Reshaping a minibinder against a MarR family regulator

We start with a helical minibinder of 68 residues, modelled against a DNA-binding MarR family transcriptional regulator from Microbacterium sp. AK009.

The target: MTADSVSRAHTAGAVSGASQAQVEEALLNATPQAMTGALALVGIGTLVRKLLDERLGESGMSVRHLSVLGHVRGRPGMSMAELAQRIGITNQSMHTTVHQLLERGLIEPAGPLSRGRSSALRITPDGTHQLMQALNVVAEVDQIVNLDKHTTSAILDAAVRIAKR

The starting design: ASEEEKDDLIEQFKEKMIDFSYNIANNPDNPAKIERSLDDVEDFSKDLEDLGVDPDIIFALLRVLFSA

Predicted structure:
């Protein structure tokens, strides 16, 4: 008899007739209805972001650089202000990040700039190369985080529910 | 598009994003295939906008791809 058999039986008992300790453990480990579900997502998100920043930092990138670079690539006609609103970051953070990406030659103006108006941005060939390398880093971190498709789909379902509110 | 049609499109978008993640993991040295996968996701996201899907939902899902 293995420890795995005992552990599985304990988890199965948490749904009905379970002791308070078993219910609390199930709520902390398995069920999204727990009072800790939202904090667990924030906590894991913070840990994963830190790991990504560490790995991306080896090539001078950050999660913020990846984010802005990817969204600029996908919406080359969108202004910095609109991108900031859609991404959910401040105009100041967007401006700082765009400045850094411009200085590194990873993005460029999509046409002549005018003072006092939002400019459209586009990704450069160097920017595309850097984005592809950054996505490889993301895939490596995904192997560490090791979520299955079912769990990933549940997280996406939660994102949709939150956005619909 | 009807609300049922929009919900179905949102489900399809979720599947494309999951497929994209799988394609990156299985093609680490193939930037052209990664780029084509990314184009597919982005093109579909633009189709959703054109069909009237709420941009807040679209960008909530894109945040899973690129974060914030």
């Amino acid at each position: 008899m293995t420890a795995d058999s005992v552990s599985r039986a304990h988890t199965a008992g948490a749904v009905s007739g379970a002791s308070q300790a078993q219910v609390e453990e199930a709520l902390l480990n398995a069920t999204p209805q727990a009072m800790t579900g939202a904090l667990a997502l924030v906590g894991i998100g913070t840990l994963v972001r830190k790991l990504l920043d560490e790995r991306l930092g080896e090539s001078g990138m950050s999660v913020r650089h990846l984010s802005v670079l990817g969204h600029v690539r996908g919406r080359p006609g969108m202004s910095m202000a609109e991108l900031a609103q859609r991404i959910g970051i401040t105009n100041q953070s967007m401006h700082t990040t765009v400045h850094q990406l411009l200085e590194r030659g990873l993005i460029e103006p999509a046409g002549p700039l005018s003072r006092g108006r939002s400019s459209a941005l586009r990704i450069t060939p160097d920017g595309t190369h850097q984005l592809m390398q950054a996505l490889n880093v993301v895939a490596e971190v995904d192997q560490i985080v090791n979520l299955d498709k079912h769990t990933t789909s549940a997280i996406l379902d939660a994102a949709v529910r939150i956005a619909k509110r | 598009a009807s609300e049922e049609e929009k919900d179905d499109l949102i489900e399809q978008f979720k599947e494309k994003m999951i497929d994209f993640s799988y394609n990156i993991a299985n093609n680490p040295d193939n930037p052209a295939k990664i780029e084509r996968s990314l184009d597919d996701v982005e093109d579909f996201s633009k189709d959703l906008e054109d069909l009237g899907v709420d941009p807040d939902i679209i960008f909530a899902l894109l945040r899973v791809l690129f974060s914030a």

The binder's first and third helices lay hydrophobic side chains against the target's Leu156 and Val160. Its second helix runs past the target's Met132 and offers acidic residues to Arg73 and Arg75, while its tail lies by the target's Gly70 and His71. Every structure and binding outcome here is a computational estimate, and none has been measured.

Each variant is compared with the working design, the best so far, which at first is the starting design. Mutations are always in the binder, and the partners they touch are always in the target.

Variant 1. We begin with p.Ile24Met and p.Phe59Asp. Ile24 rests against Leu135 and Ala139, and Phe59 against His71, Arg75 and Arg86. Predicted affinity after these mutations is essentially unchanged, so the working design stays. Methionine also reaches Val138, while aspartate gives up His71 and Arg75 for a salt bridge to Arg86. Gains and losses may simply cancel.

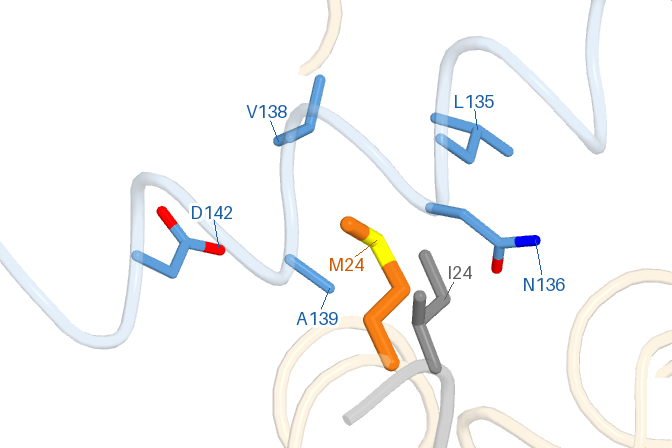
The p.Ile24Met site beside the target's Leu135, Val138 and Ala139, with the old side chain gray, the new one orange and target residues blue. Here and below, any dashes link polar atoms that lie close in one sampled model; the text goes by what most predictions agree on, which may be fewer bonds.

Variant 2. Next come p.Glu35Leu and p.Ala68Gln. Glu35 forms a salt bridge with Arg73 and touches Met132; Ala68 has no lasting partner. Per the model, the pair probably impairs recognition, and we drop it. Leucine lies against Arg73, Leu131 and Met132, and glutamine adds hydrogen bonds involving Arg49 and Ile87. These may not repay the loss of a negative charge beside Arg73.

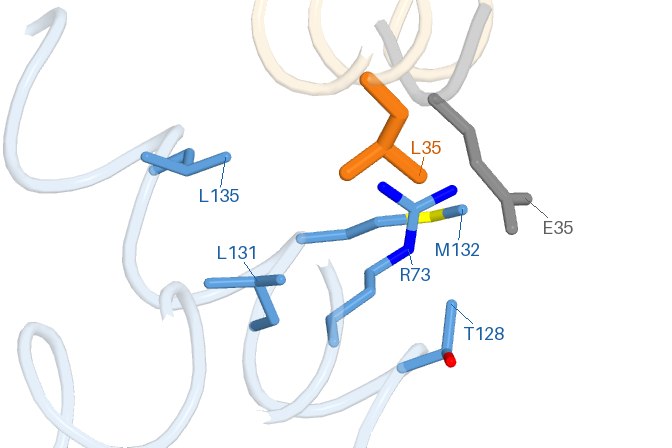
The p.Glu35Leu site with the target's Arg73, Leu131 and Met132.

Variant 3. Now take p.Phe20Leu and p.Ile57Met. Phe20 grazes Leu135, and Ile57 sits against Val160, Ala163 and Lys164. Once these are introduced, the predicted interaction weakens sharply. Leu20 finds no regular partner, Met57 loses Val160, and the binder's Glu35 loses its salt bridge. Poorer hydrophobic packing is a plausible cause, perhaps also within the binder itself.

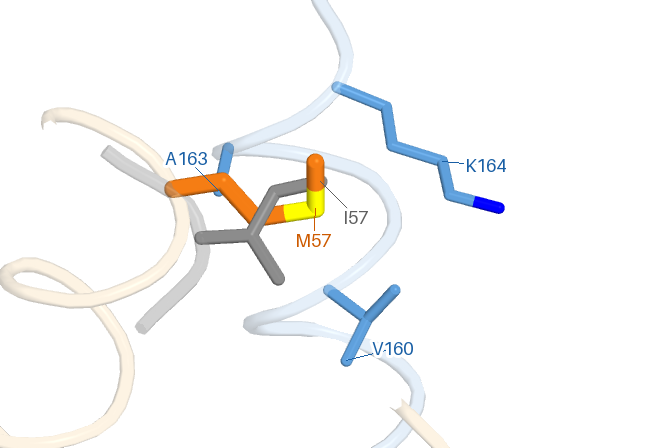
The p.Ile57Met site with the target's Val160, Ala163 and Lys164.

Variant 4. This one combines p.Phe59Glu, at the ring touching His71, Arg75 and Arg86, with p.Ala68Glu, at the unengaged last residue. Built from the working design, it is predicted to be the weaker binder. Yet Glu59 bonds to His71 and Arg86, and Glu68 forms salt bridges with Arg49 and Arg64. Meanwhile the binder's Glu42 and Lys46 lose Arg75. Exposed salt bridges compete with water and may not cover that loss.

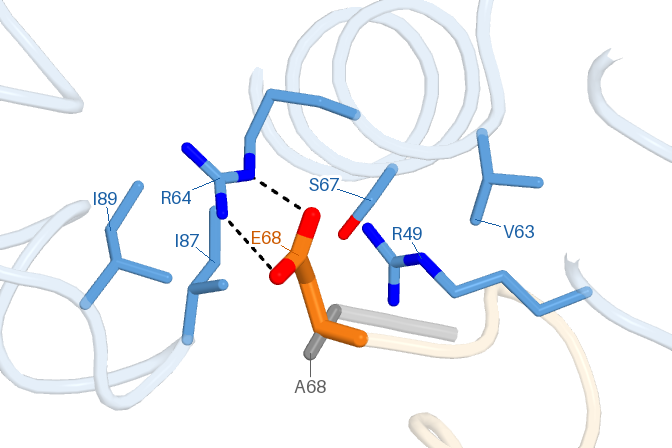
The p.Ala68Glu site with the target's Arg49, Arg64, Ser67 and Ile87.

Variant 5. We try p.Glu35Asp and p.Leu62Gly. Glu35 engages Arg73 and Met132, while Leu62 only brushes His71 and Arg75. Binding drops, per the model. Aspartate keeps both partners, but the binder's Phe59 slips off His71 and Arg75. Glycine tends to destabilize a helix and removes supporting bulk, which could explain this, though the shorter acid may contribute.

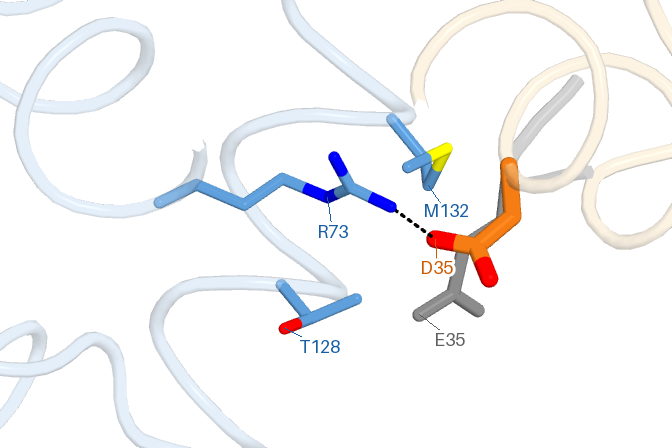
The p.Glu35Asp site with the target's Arg73, Thr128 and Met132.

Variant 6. Here we have p.Leu38Tyr and p.Glu42Asp. Leu38 leans on Arg73; Glu42 covers Gly74 and forms a salt bridge with Arg75. Predicted affinity is greatly reduced. Tyrosine hydrogen-bonds to the backbone of Gly70, which the binder's Phe66 no longer touches, and aspartate hardly reaches Gly74 or Arg75. One side chain may be too bulky and the other too short.

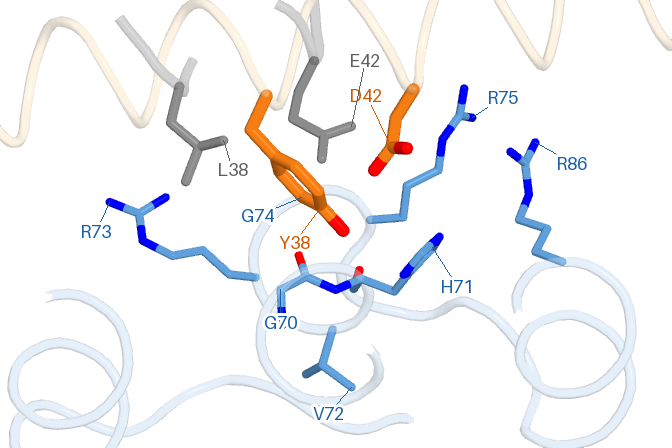
The p.Leu38Tyr and p.Glu42Asp sites with the target's Gly70, Arg73, Gly74 and Arg75.

Variant 7. The mutations p.Glu42Met and p.Glu49Lys replace glutamates that both pair with Arg75. Per the model, they probably impair recognition severely. Methionine keeps only Gly74, lysine puts a positive charge near Arg75, and the binder's Ser45 and Lys46 let go of that arginine too. Turning attraction into repulsion likely unsettles the whole patch.

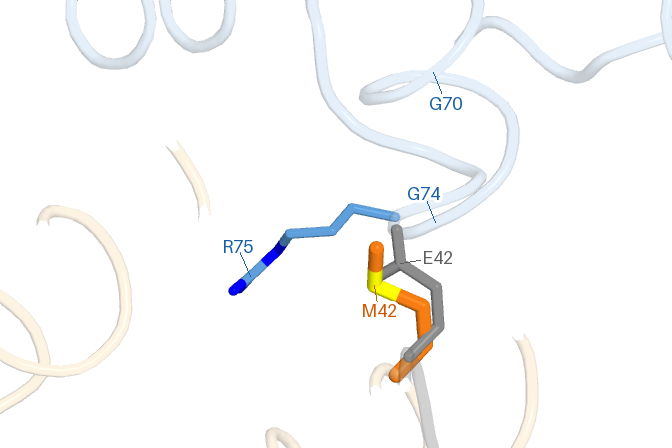
The p.Glu42Met site with the target's Gly70, Gly74 and Arg75.

Variant 8. Consider p.Tyr22Glu with p.Glu42Leu. Tyr22 has no consistent partner, and Glu42 meets Gly74 and Arg75. Once they are introduced, the modelled interaction strengthens, and this becomes the working design. Glu22 forms a salt bridge with Lys149, while Leu42 lies against Arg73 and Gly74. Leucine may suit the flat surface that a glycine leaves, with the binder's Glu49 still there to pair with Arg75. We cannot divide the credit.

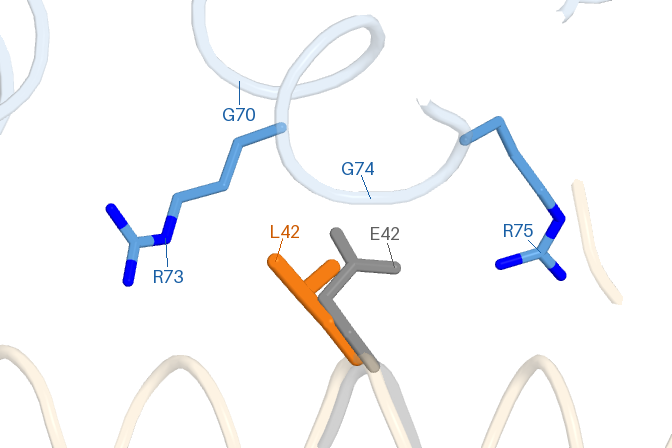
The p.Glu42Leu site with the target's Arg73, Gly74 and Arg75.

Variant 9. We turn to p.Lys14Arg and p.Ser45Arg. Lys14 touches Leu156 and pairs with Asp157; Ser45 hydrogen-bonds to Arg75. Built on the new working design, this is predicted to be by far the weaker binder. Arg14 keeps its partners and adds Ser153, but Arg45, despite bonding to the Gly74 backbone, sets like charges together at Arg75. That repulsion is the likelier cause.

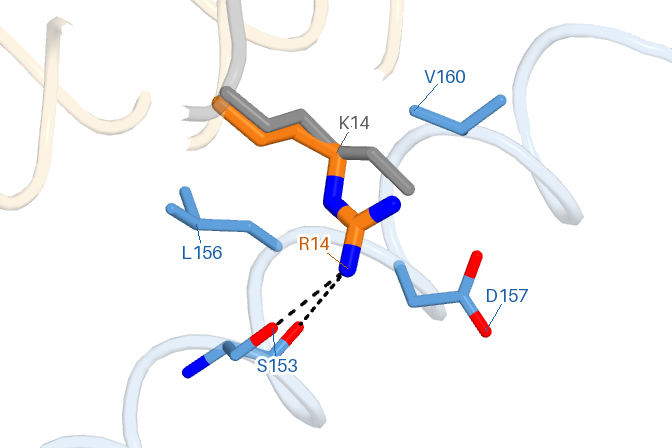
The p.Lys14Arg site with the target's Ser153, Leu156 and Asp157.

Variant 10. Now we try p.Ala25Met and p.Ser67Asn. Ala25 skims Ala139. The binder's Ser67 hydrogen-bonds to Arg49 and, through backbone bonds, to the target's Ser67 and His71. Modelled binding drops. Methionine settles against Ala139 and Asp142, but asparagine only grazes Arg49 and Val63, and both neighbouring tail residues lose backbone hydrogen bonds. A loosened tail probably outweighs the added packing.

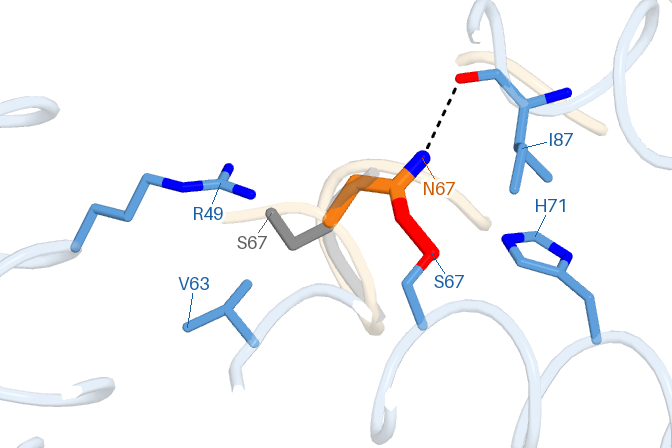
The p.Ser67Asn site with the target's Arg49, Val63, Ser67 and His71.

Variant 11. Next are p.Pro31Tyr and p.Ile57Leu. Pro31 touches Met132, and Ile57 touches Val160, Ala163 and Lys164. Predicted affinity is about the same, and neither is carried forward. Tyrosine spreads across His129, Met132 and Gln133, while leucine loses Ala163 but keeps Val160 and Lys164. Holding on to Val160 may be why leucine appears tolerated where methionine came with a large loss.

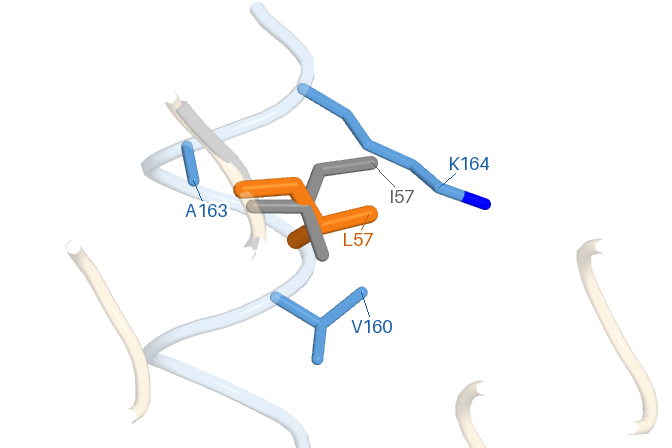
The p.Ile57Leu site with the target's Val160, Ala163 and Lys164.

Variant 12. Take p.Pro31Asn and p.Ser67Pro, replacing the proline on Met132 and the tail serine bonded to Arg49 and to the target's Ser67 and His71. Per the model, they probably enhance recognition, and both enter the working design. Asn31 keeps Met132 and hydrogen-bonds to Gln133 and Asn136. Pro67 meets Val63 and retains a backbone bond to the target's Ser67. New polar bonds, a stiffer tail or both could be responsible.

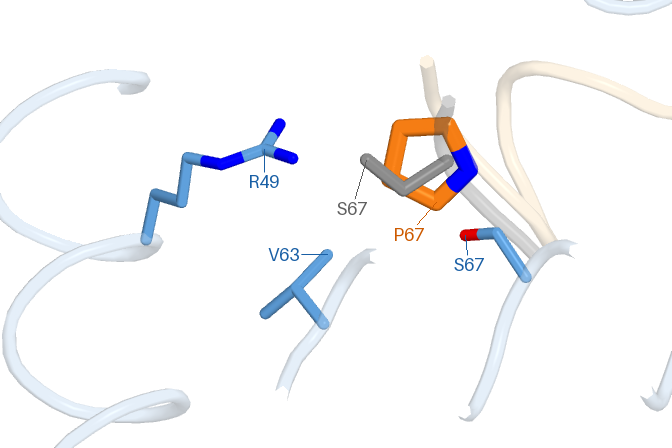
The p.Ser67Pro site with the target's Arg49, Val63 and Ser67.

Variant 13. We move to p.Leu42Pro and p.Lys46Arg. Leu42 covers Arg73 and Gly74, and Lys46 lies along Arg75. With these introduced, the predicted interaction weakens. Proline retains only Gly74, and arginine trades Arg75 for a bond to the Gly74 backbone. Proline in mid-helix may distort the binder, which would fit the loss of its Asn31 hydrogen bonds farther away.

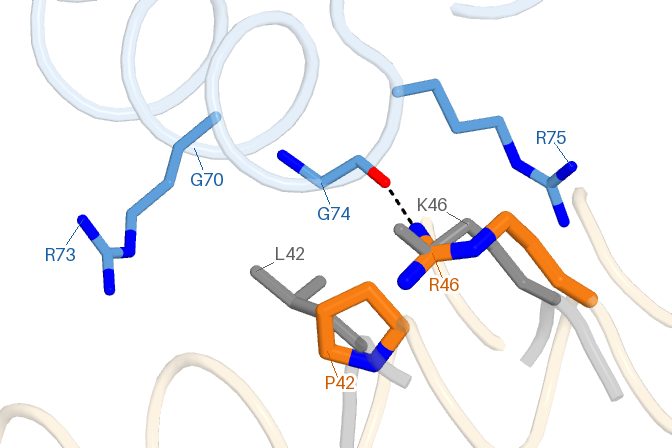
The p.Leu42Pro and p.Lys46Arg sites with the target's Arg73, Gly74 and Arg75.

Variant 14. Here p.Lys46Phe and p.Glu49Asn replace the lysine lying along Arg75 and the glutamate paired with it. Against the working design, this is expected to be the weaker binder. Phenylalanine reaches Arg75, Met78 and Arg86, but asparagine makes no persistent contact, and the binder's Asn31 again loses its hydrogen bonds. The missing salt bridge probably matters more than the extra aromatic surface.

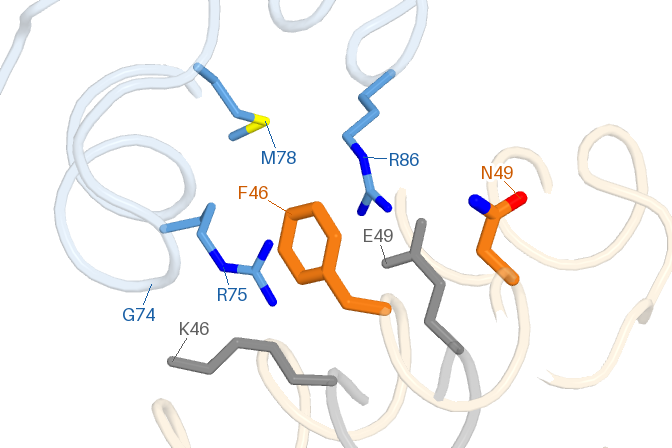
The p.Lys46Phe and p.Glu49Asn sites with the target's Arg75, Met78 and Arg86.

Variant 15. We try p.Ile10Lys and p.Leu42Asp. Ile10 by now only brushes Val160, while Leu42 covers Arg73 and Gly74. Binding falls, per the model. Aspartate keeps Gly74 and gains a salt bridge to Arg73, but Lys10 lands near the like-charged Lys164. Either that repulsion or the loss of leucine's nonpolar surface could account for the result.

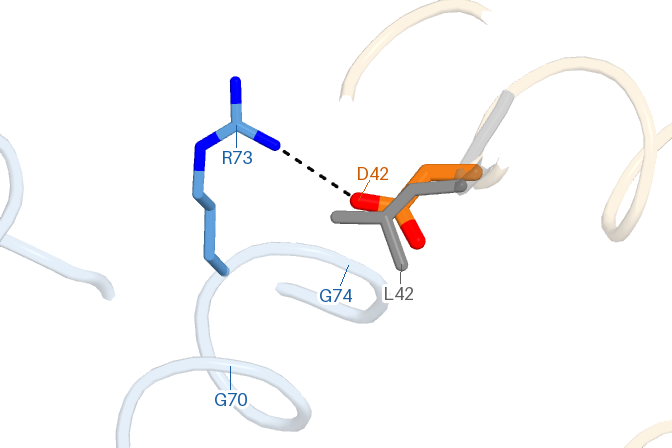
The p.Leu42Asp site with the target's Gly70, Arg73 and Gly74.

Variant 16. Now come p.Asp29Gly and p.Arg63Ile. Asp29 makes a backbone hydrogen bond to Asn136, and Arg63 rests on Ile87. Predicted affinity is effectively unchanged, so the working design stands. Glycine keeps the backbone bond and isoleucine keeps Ile87, suggesting that neither contact needs a charged side chain.

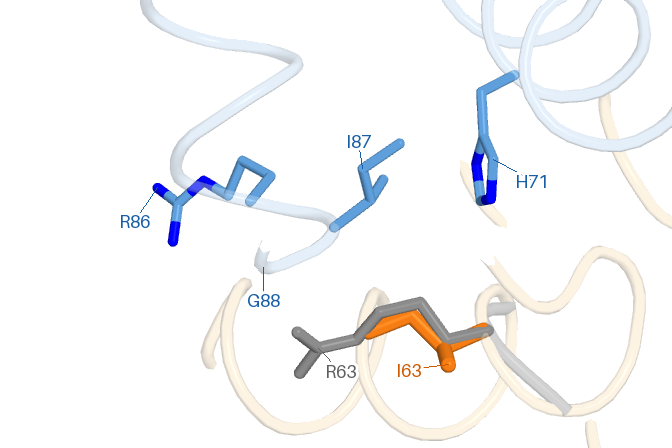
The p.Arg63Ile site with the target's His71, Arg86 and Ile87.

Variant 17. We pair p.Glu35Asp with p.Pro67Ile. Glu35 lies against Arg73 and Met132, with a salt bridge to the former; Pro67 touches Val63 and bonds to the target's Ser67. Per the model, recognition is probably badly impaired. Aspartate keeps the salt bridge but packs less against Arg73. Isoleucine keeps Val63 without the backbone bond, and the binder's Asn31 loses its hydrogen bonds. Shorter reach and a more flexible tail are both candidate causes.

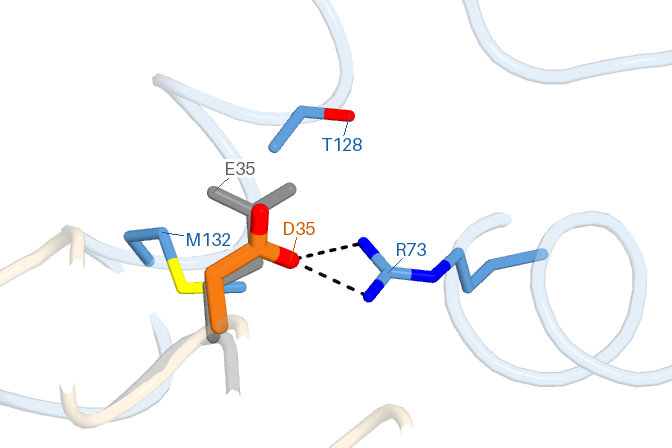
The p.Glu35Asp site with the target's Arg73, Thr128 and Met132.

Variant 18. Consider p.Ile10Thr and p.Ile58Val, at residues that only graze Val160 and Arg75, respectively. Once they are introduced, the modelled interaction persists much as before, and we keep the working design. The smaller side chains graze the same partners, so these positions probably contribute little directly.

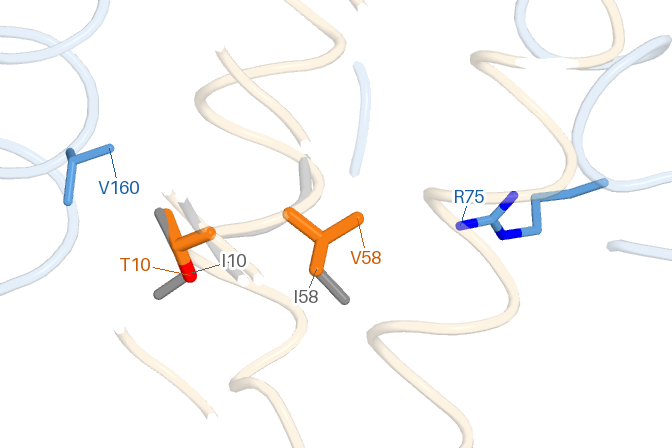
The p.Ile10Thr and p.Ile58Val sites with the target's Val160 and Arg75.

The best design overall is variant 12, carrying p.Tyr22Glu, p.Pro31Asn, p.Glu42Leu and p.Ser67Pro. It is predicted to bind far better than the starting design, with a confidently modelled interface.

Its sequence: ASEEEKDDLIEQFKEKMIDFSENIANNPDNNAKIERSLDDVLDFSKDLEDLGVDPDIIFALLRVLFPA

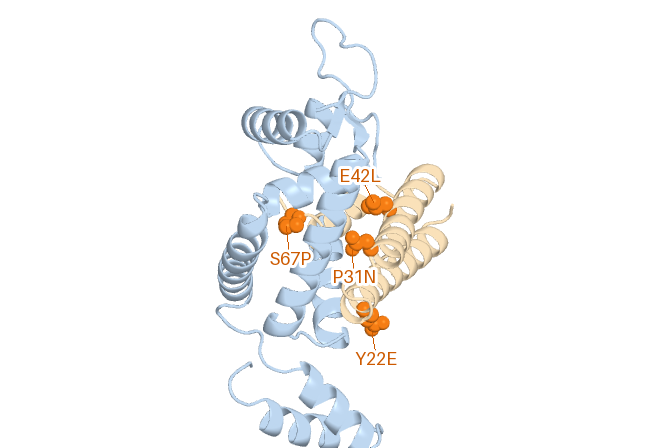
The final complex, with the target pale blue, the binder pale orange and the side chains that differ from the start as orange spheres.

So what does this target want? Because mutations came in pairs, our conclusions about single positions are inferences. The predictions favor a hydrophobic bed for the target's Leu156 and Val160, supplied by the binder's Met17, Ile18, Ile57, Leu61 and Val64, with leucine also tolerated at 57. Around it, the binder's Asp7, Lys14 and Glu22 complement the target's Lys164, Asp157 and Lys149.

Along the binder's second helix, they favor asparagine at 31 for the target's Gln133 and Asn136, glutamate at 35 for Arg73, and leucine at 42 over Gly74. For the target's Arg75, they favor a small hydrogen-bonding serine at 45 and an acid at 49. In the tail, they favor keeping Phe66 against the target's Gly70 and His71, followed by a proline against Val63.

The predictions argue against new positive charge beside the target's Arg75 or Lys164, against aspartate at binder positions 35 and 42, and against glycine or proline in mid-helix. They also warn us that added contacts are a poor bargain when the existing ones around the target's Arg73 and Arg75, or in the binder's tail, give way.